Engineer: The target is the exodeoxyribonuclease 7 small subunit from a Vulcanimicrobiota bacterium: MTTRLPQTFEEKLARIDAIVKELEGGTVELQRATELFKEGKVLARQCEALLRTAQEHIDEAAAEPKAGAAAAADSELRDELPF

The starting design is a 94-residue minibinder: SRRESLEEFRRKITEAREDYKDDPGIRELADRLLEFAEKVMNDDDIDEKEAYEAYLELEREARRSGDPSRRARRFLFLAFFPLMDVIIEAASDS

Computed backbone of the complex, before any changes:
Amino acid sequence: MTTRLPQTFEEKLARIDAIVKELEGGTVELQRATELFKEGKVLARQCEALLRTAQEHIDEAAAEPKAGAAAAADSELRDELPF
Amino acid sequence: SRRESLEEFRRKITEAREDYKDDPGIRELADRLLEFAEKVMNDDDIDEKEAYEAYLELEREARRSGDPSRRARRFLFLAFFPLMDVIIEAASDS
């Protein structure tokens, strides 16, 4: 498959899942594993930034209100990044 | 500093443990991660190799207990990169 950089939140999560799967076998050498963890760090920070931007838009709209709807959307995204 | 980073990690894992208290897989992994963080705090000779070996052991334990959910597998990996980051930065930073 083309090795295009993951750009969307979902693509970044899929790459994280692929990294996790690659590591699960225990056959990955330390240097490669370290590089995969560093890649995961970058992806996680990018996902966090995307969530922060989405939260800012929610906060603007929901200075108060149907906090349930905004909270539900935020909760679903947080479940994708449980940390 | 290394200690500050490890204390921040412990706070985040403790918070996640409470947020996902109804997921026994995440709770168990959080407890194991807190144990490992304590070990790292008390032994500054732990390096990337030992951290990677700890990750693999935790992954294997989770699989032996049952098939961990996608959420639990992501949690372990994502939680572990701050620990790995602390260890790597200590090796290259002052």

What does the site look like?

Analyst: The target's helices offer a hydrophobic surface including I16, V20, L23, L30 and F37, bordered by charged D17, E24 and K41. Its tail adds acidic D79 and E80, then L81, P82 and F83. The structures and binding effects here are all computed, so treat them as plausible estimates rather than measurements.

Engineer: Binder A79, in helix 4, rests against target F83. If the binder carries A79V, does binding get stronger?

Analyst: No, it is predicted to weaken sharply, with no reliable placement on the target. Branched valine may crowd that ring, and it suits helices less well than alanine.

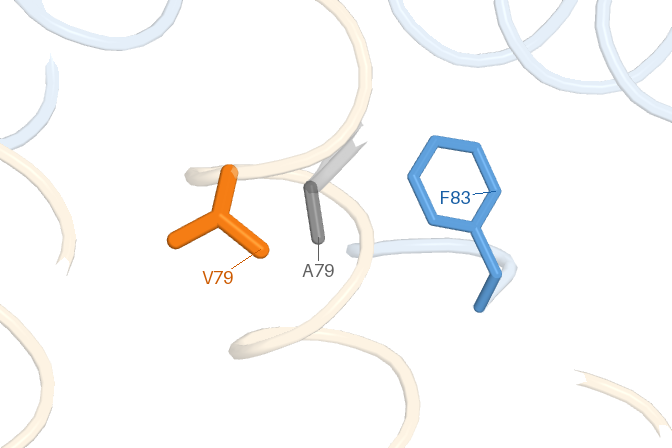
A79V beside target F83, with the old side chain gray, the new one orange and target residues blue. Each close-up shows one of several predicted models, with close polar atoms joined by dashes; a bond that most other predictions lack is treated as absent in the text.

Engineer: Binder Y52, in helix 3, touches target L23, V28, L30 and A33 and hydrogen-bonds to the V28 backbone. Following Y52L, how does the mutant compare with the parent, our best design so far?

Analyst: Its predicted binding is far worse, and the docking becomes uncertain. Leucine probably cannot span this hydrophobic patch as an aromatic ring does.

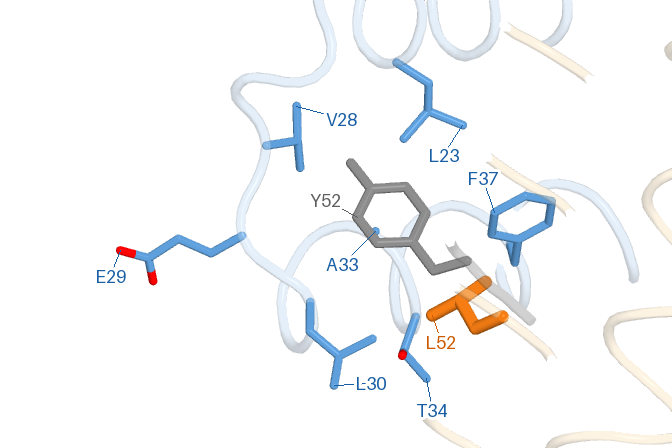
Y52L overlaid on the parent's pose, near target L23, V28, L30 and A33.

Engineer: Binder L56 touches target G26, R73 forms a salt bridge with target E24, and M84 grazes target F37. Does L56F+R73Y+M84Q tend to improve or spoil binding?

Analyst: It spoils predicted binding badly, leaving no trustworthy complex. The lost charge pair could matter, but the three mutations cannot be separated.

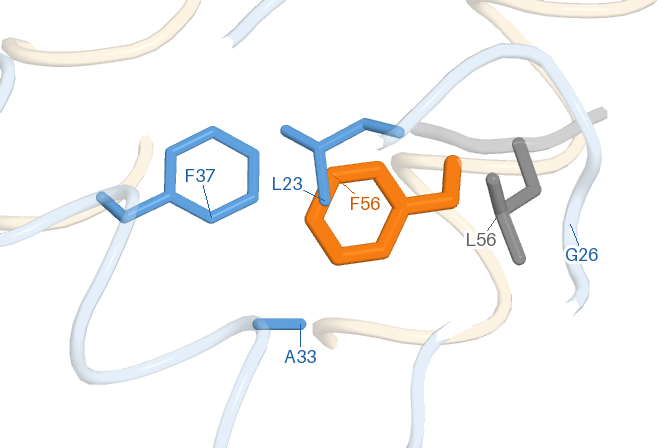
L56F overlaid on the parent's pose, near target L23 and G26.

Engineer: What would you expect from R73V alone, at that helix 4 partner of target E24?

Analyst: Probably much weaker binding, as the mutant finds no convincing fit. Valine has neither the reach nor the charge to pair with the glutamate.

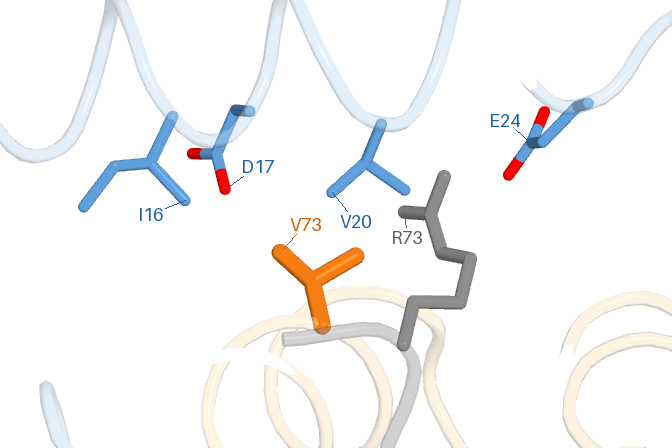
R73V overlaid on the parent's pose, near target V20 and E24.

Engineer: Binder M84, in helix 4, only brushes target F37. Does M84F reduce affinity?

Analyst: No, predicted affinity stays about level, and the parent is kept. The ring lies against target T34 and F37, but extra contact at what seems to be the rim buys little.

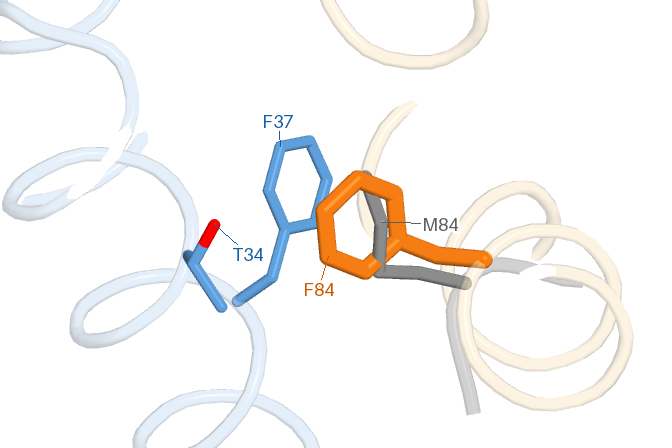
M84F beside target T34 and F37.

Engineer: Binder D85, in helix 4, forms a salt bridge with target K41. D85G: good idea or bad idea?

Analyst: Bad idea; predicted binding drops steeply, with no dependable pose. Glycine removes the charge pair and may also loosen the helix.

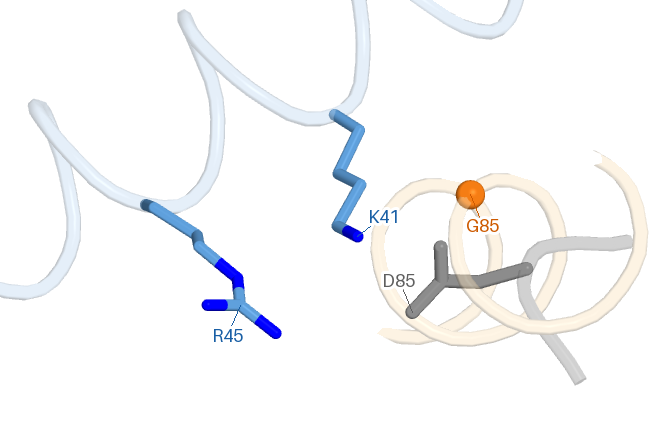
D85G near target K41 and R45.

Engineer: Binder R71 pairs with target D79 and touches target P82. Binder F77 nestles among target I16, I19, V20, L23, F37 and G40, while F81 leans on target K41. Would R71E+F77V+F81A strengthen binding?

Analyst: No, it is expected to weaken greatly, and the arrangement is unresolved. Shrinking two rings and putting an acid near the acidic tail are all possible causes.

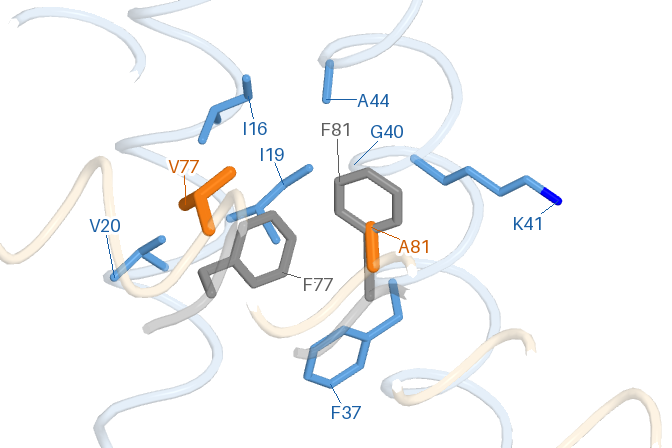
F77V and F81A overlaid on the parent's pose, near target I16, V20, F37 and K41.

Engineer: Binder R70 touches target D17, F75 meets target P82 and F83, and F77 fills the hydrophobic surface around target V20. How does R70M+F75I+F77M compare with the parent?

Analyst: It binds far worse in the prediction, without a settled position. The replacements are hydrophobic, so ring shape or the lost charge may matter, though none is isolated.

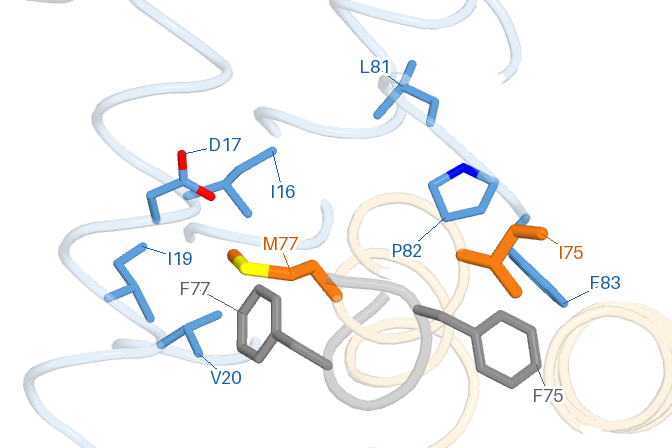
F77M and F75I overlaid on the parent's pose, near target I16, V20, P82 and F83.

Engineer: Binder E59, in helix 3, lies against target E24, acid beside acid. Does E59S help or hurt?

Analyst: It hurts predicted binding severely, and no clear docking emerges. Removing a repulsion ought to help, so the contacts do not explain this.

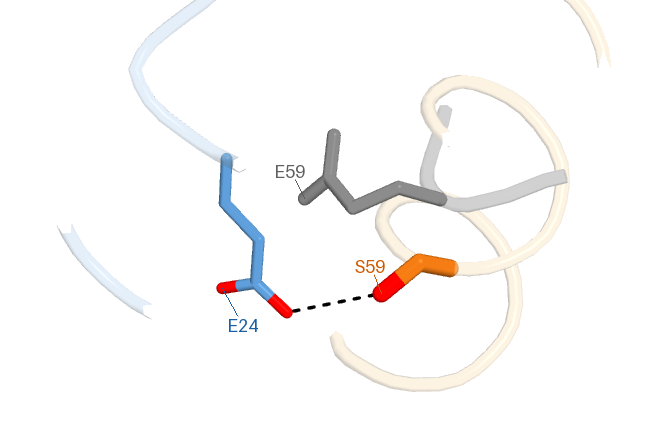
E59S beside target E24.

Engineer: Binder F80, in helix 4, sits against target F37. What do you expect F80L to do, if anything?

Analyst: Probably weaken binding a great deal; the modelled complex is unreliable. Leucine may be a poor substitute for ring-to-ring packing.

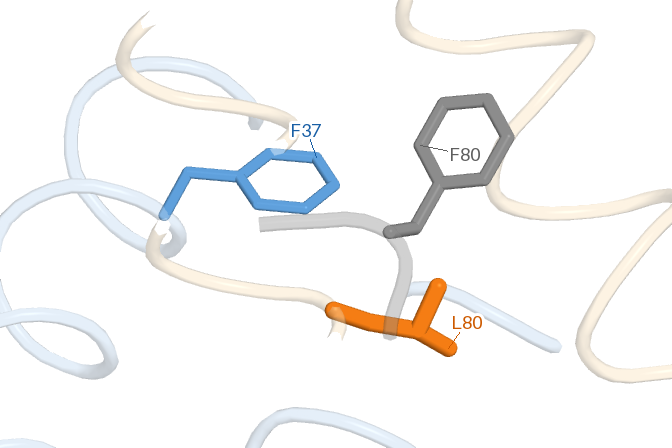
F80L beside target F37.

Engineer: The binder's own P82, in helix 4, touches target F83. Does P82D reduce affinity?

Analyst: No, it raises predicted affinity, and this mutant becomes the parent. Aspartate keeps that contact and adds a salt bridge to target K41. Binder I26 also reaches target P82, and Y52 reaches target F37. The charge pair likely helps, and removing proline may regularize the helix.

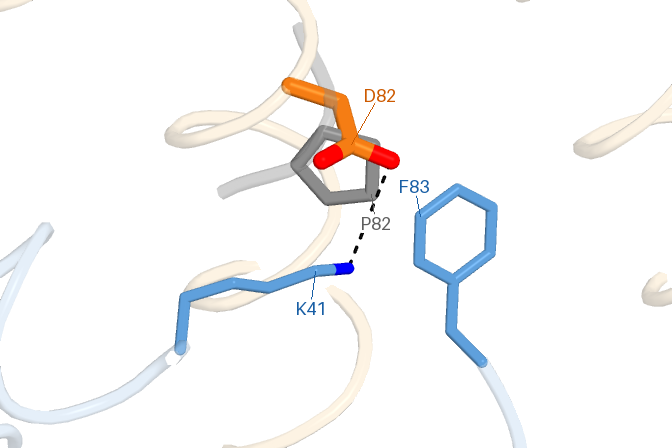
P82D with target K41 and F83.

Engineer: Binder Y52 covers the patch around target L30 and bonds to the target V28 backbone. Binder L56 touches target G26, and F81 now meets target F37, K38 and K41. Y52F+L56Q+F81Y: good idea or bad?

Analyst: Bad; predicted binding drops, so the parent stays. Binder F52 keeps most of the packing but loses target V28 and the hydrogen bond, Q56 hardly reaches the target, and Y81 keeps the same neighbors. Binder F77 gains target L36 and L78 gains target F83, yet that evidently falls short. No single culprit is established.

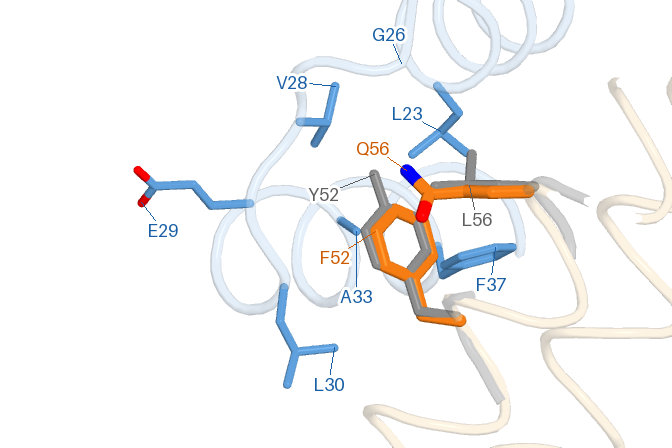
Y52F and L56Q near target L23, G26, V28 and L30.

Engineer: Binder I13 touches target F83, R63 pairs with target E24, and D82 meets target K41 and F83. With I13F+R63Y+D82L, would binding get stronger?

Analyst: No, it should weaken drastically, with no credible pose. Two salt bridges disappear and a bulkier residue faces the tail; any of these could contribute.

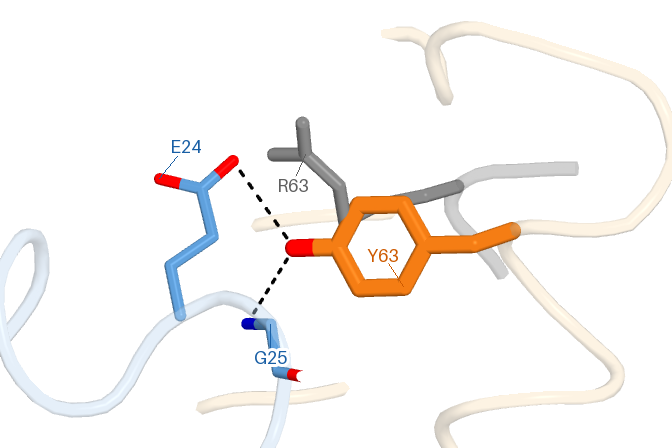
R63Y beside target E24 and G25.

Engineer: Binder K12 touches target F83 near the like-charged target K41, and Y52 covers the target L30 patch. Binder R74 touches target L13, pairs with target D17 and E80, and bonds to the latter's backbone. How does K12L+Y52L+R74H compare?

Analyst: Far worse than the parent in predicted binding, with its placement in doubt. Y52L was already damaging alone, so the cost of histidine, shorter and mostly neutral, remains unknown.

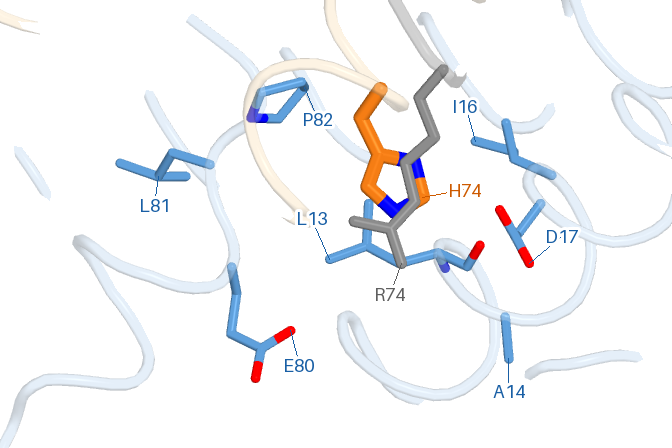
R74H near target L13, D17 and E80.

Engineer: Binder Y52 and L56 face the region around target V28 and G26, and F81 meets target F37, K38 and K41. Does Y52F+L56Q+F81A tend to improve or spoil binding?

Analyst: It improves predicted binding and becomes the parent. Binder F52 holds target L23, L30, A33 and F37, Q56 has no lasting contact, and A81 still touches target F37 and K41. Binder R73, R74 and F77 gain target V20, P82 and L36 respectively, although some contacts go, including binder R63's salt bridge.

This differs from the earlier F81Y combination only at position 81, so alanine beats tyrosine in this setting. Perhaps the small side chain lets helix 4 settle better.

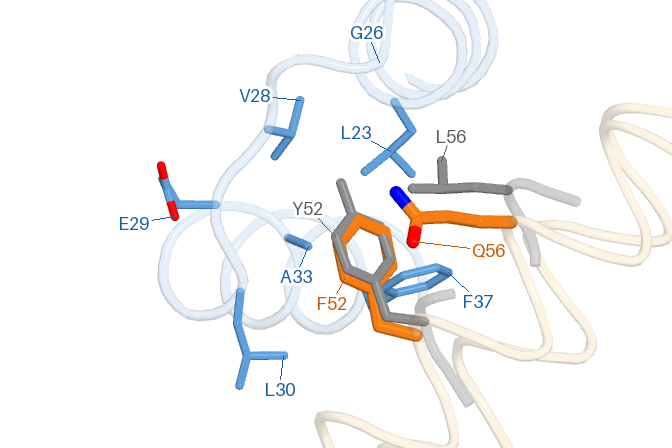
Y52F and L56Q near target L23, L30, A33 and F37.

Engineer: Binder K49 touches target L30, R71 holds the target D79 backbone and target P82, and F77 spans the hydrophobic surface from target I16 to G40. What would you expect of K49Q+R71E+F77A?

Analyst: Probably weaker binding, so the parent stays. Binder Q49 keeps its contact, but E71 sits near the like-charged target E80, and A77 only skims target V20, L23 and F37. Binder L78 picks up target G40 and A44, while F52 loses target L23. Lost packing and repulsion are both plausible causes.

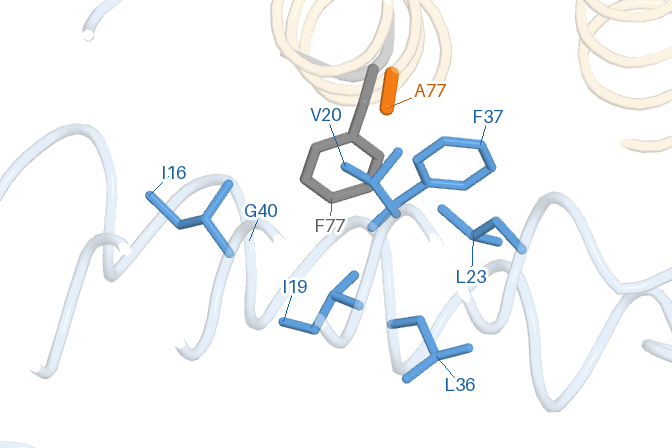
F77A facing target I16, V20, L23 and F37.

Engineer: Binder A16, in helix 1, scarcely reaches target P82. Does A16L reduce affinity?

Analyst: No, predicted affinity is essentially unchanged, and the mutation is not kept. Leucine reaches target F83, which may already be well enough covered.

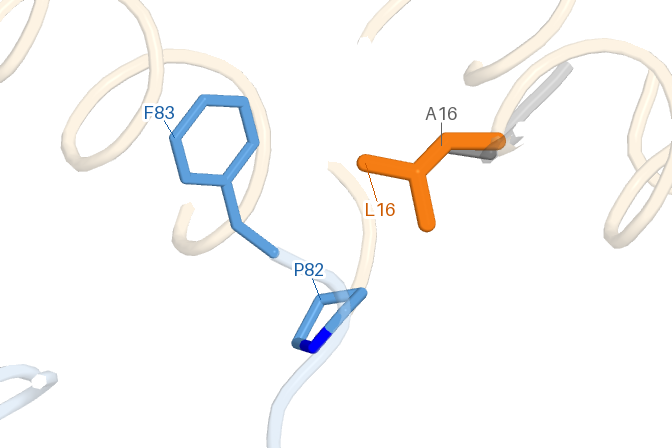
A16L near target P82 and F83.

Engineer: Which design comes out best overall?

Analyst: The one carrying Y52F+L56Q+F81A+P82D, with a confidently modelled interface and far better predicted binding than the start: SRRESLEEFRRKITEAREDYKDDPGIRELADRLLEFAEKVMNDDDIDEKEAFEAYQELEREARRSGDPSRRARRFLFLAFADLMDVIIEAASDS

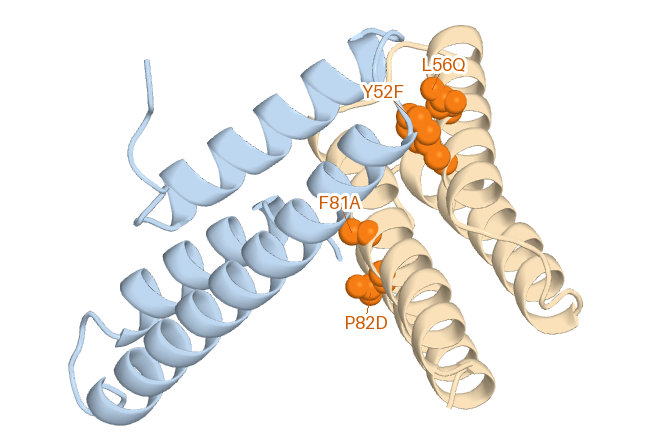
The final complex, with the target pale blue, the binder pale orange and the changed side chains as orange spheres.

Engineer: So what does this target want from a binder?

Analyst: The predictions favor aromatic rings on its hydrophobic helices: binder position 52 over target L23 and L30, F80 against target F37, and probably F77 in the middle, though that was only changed in combination. Around them, they favor complementary charges: binder R73 for target E24, and D82 and D85 for target K41. Binder R74 links target D17 and E80, and F75 helps cradle the tail, but neither was tested alone.

They also favor alanine at binder 79, alanine over tyrosine at 81, and keeping E59 despite its acidic neighbor. Avoid leucine at 52 or 80, removing the charges at 73 or 85, and proline at 82. Larger hydrophobic residues at 16 or 84 add contact without a predicted gain.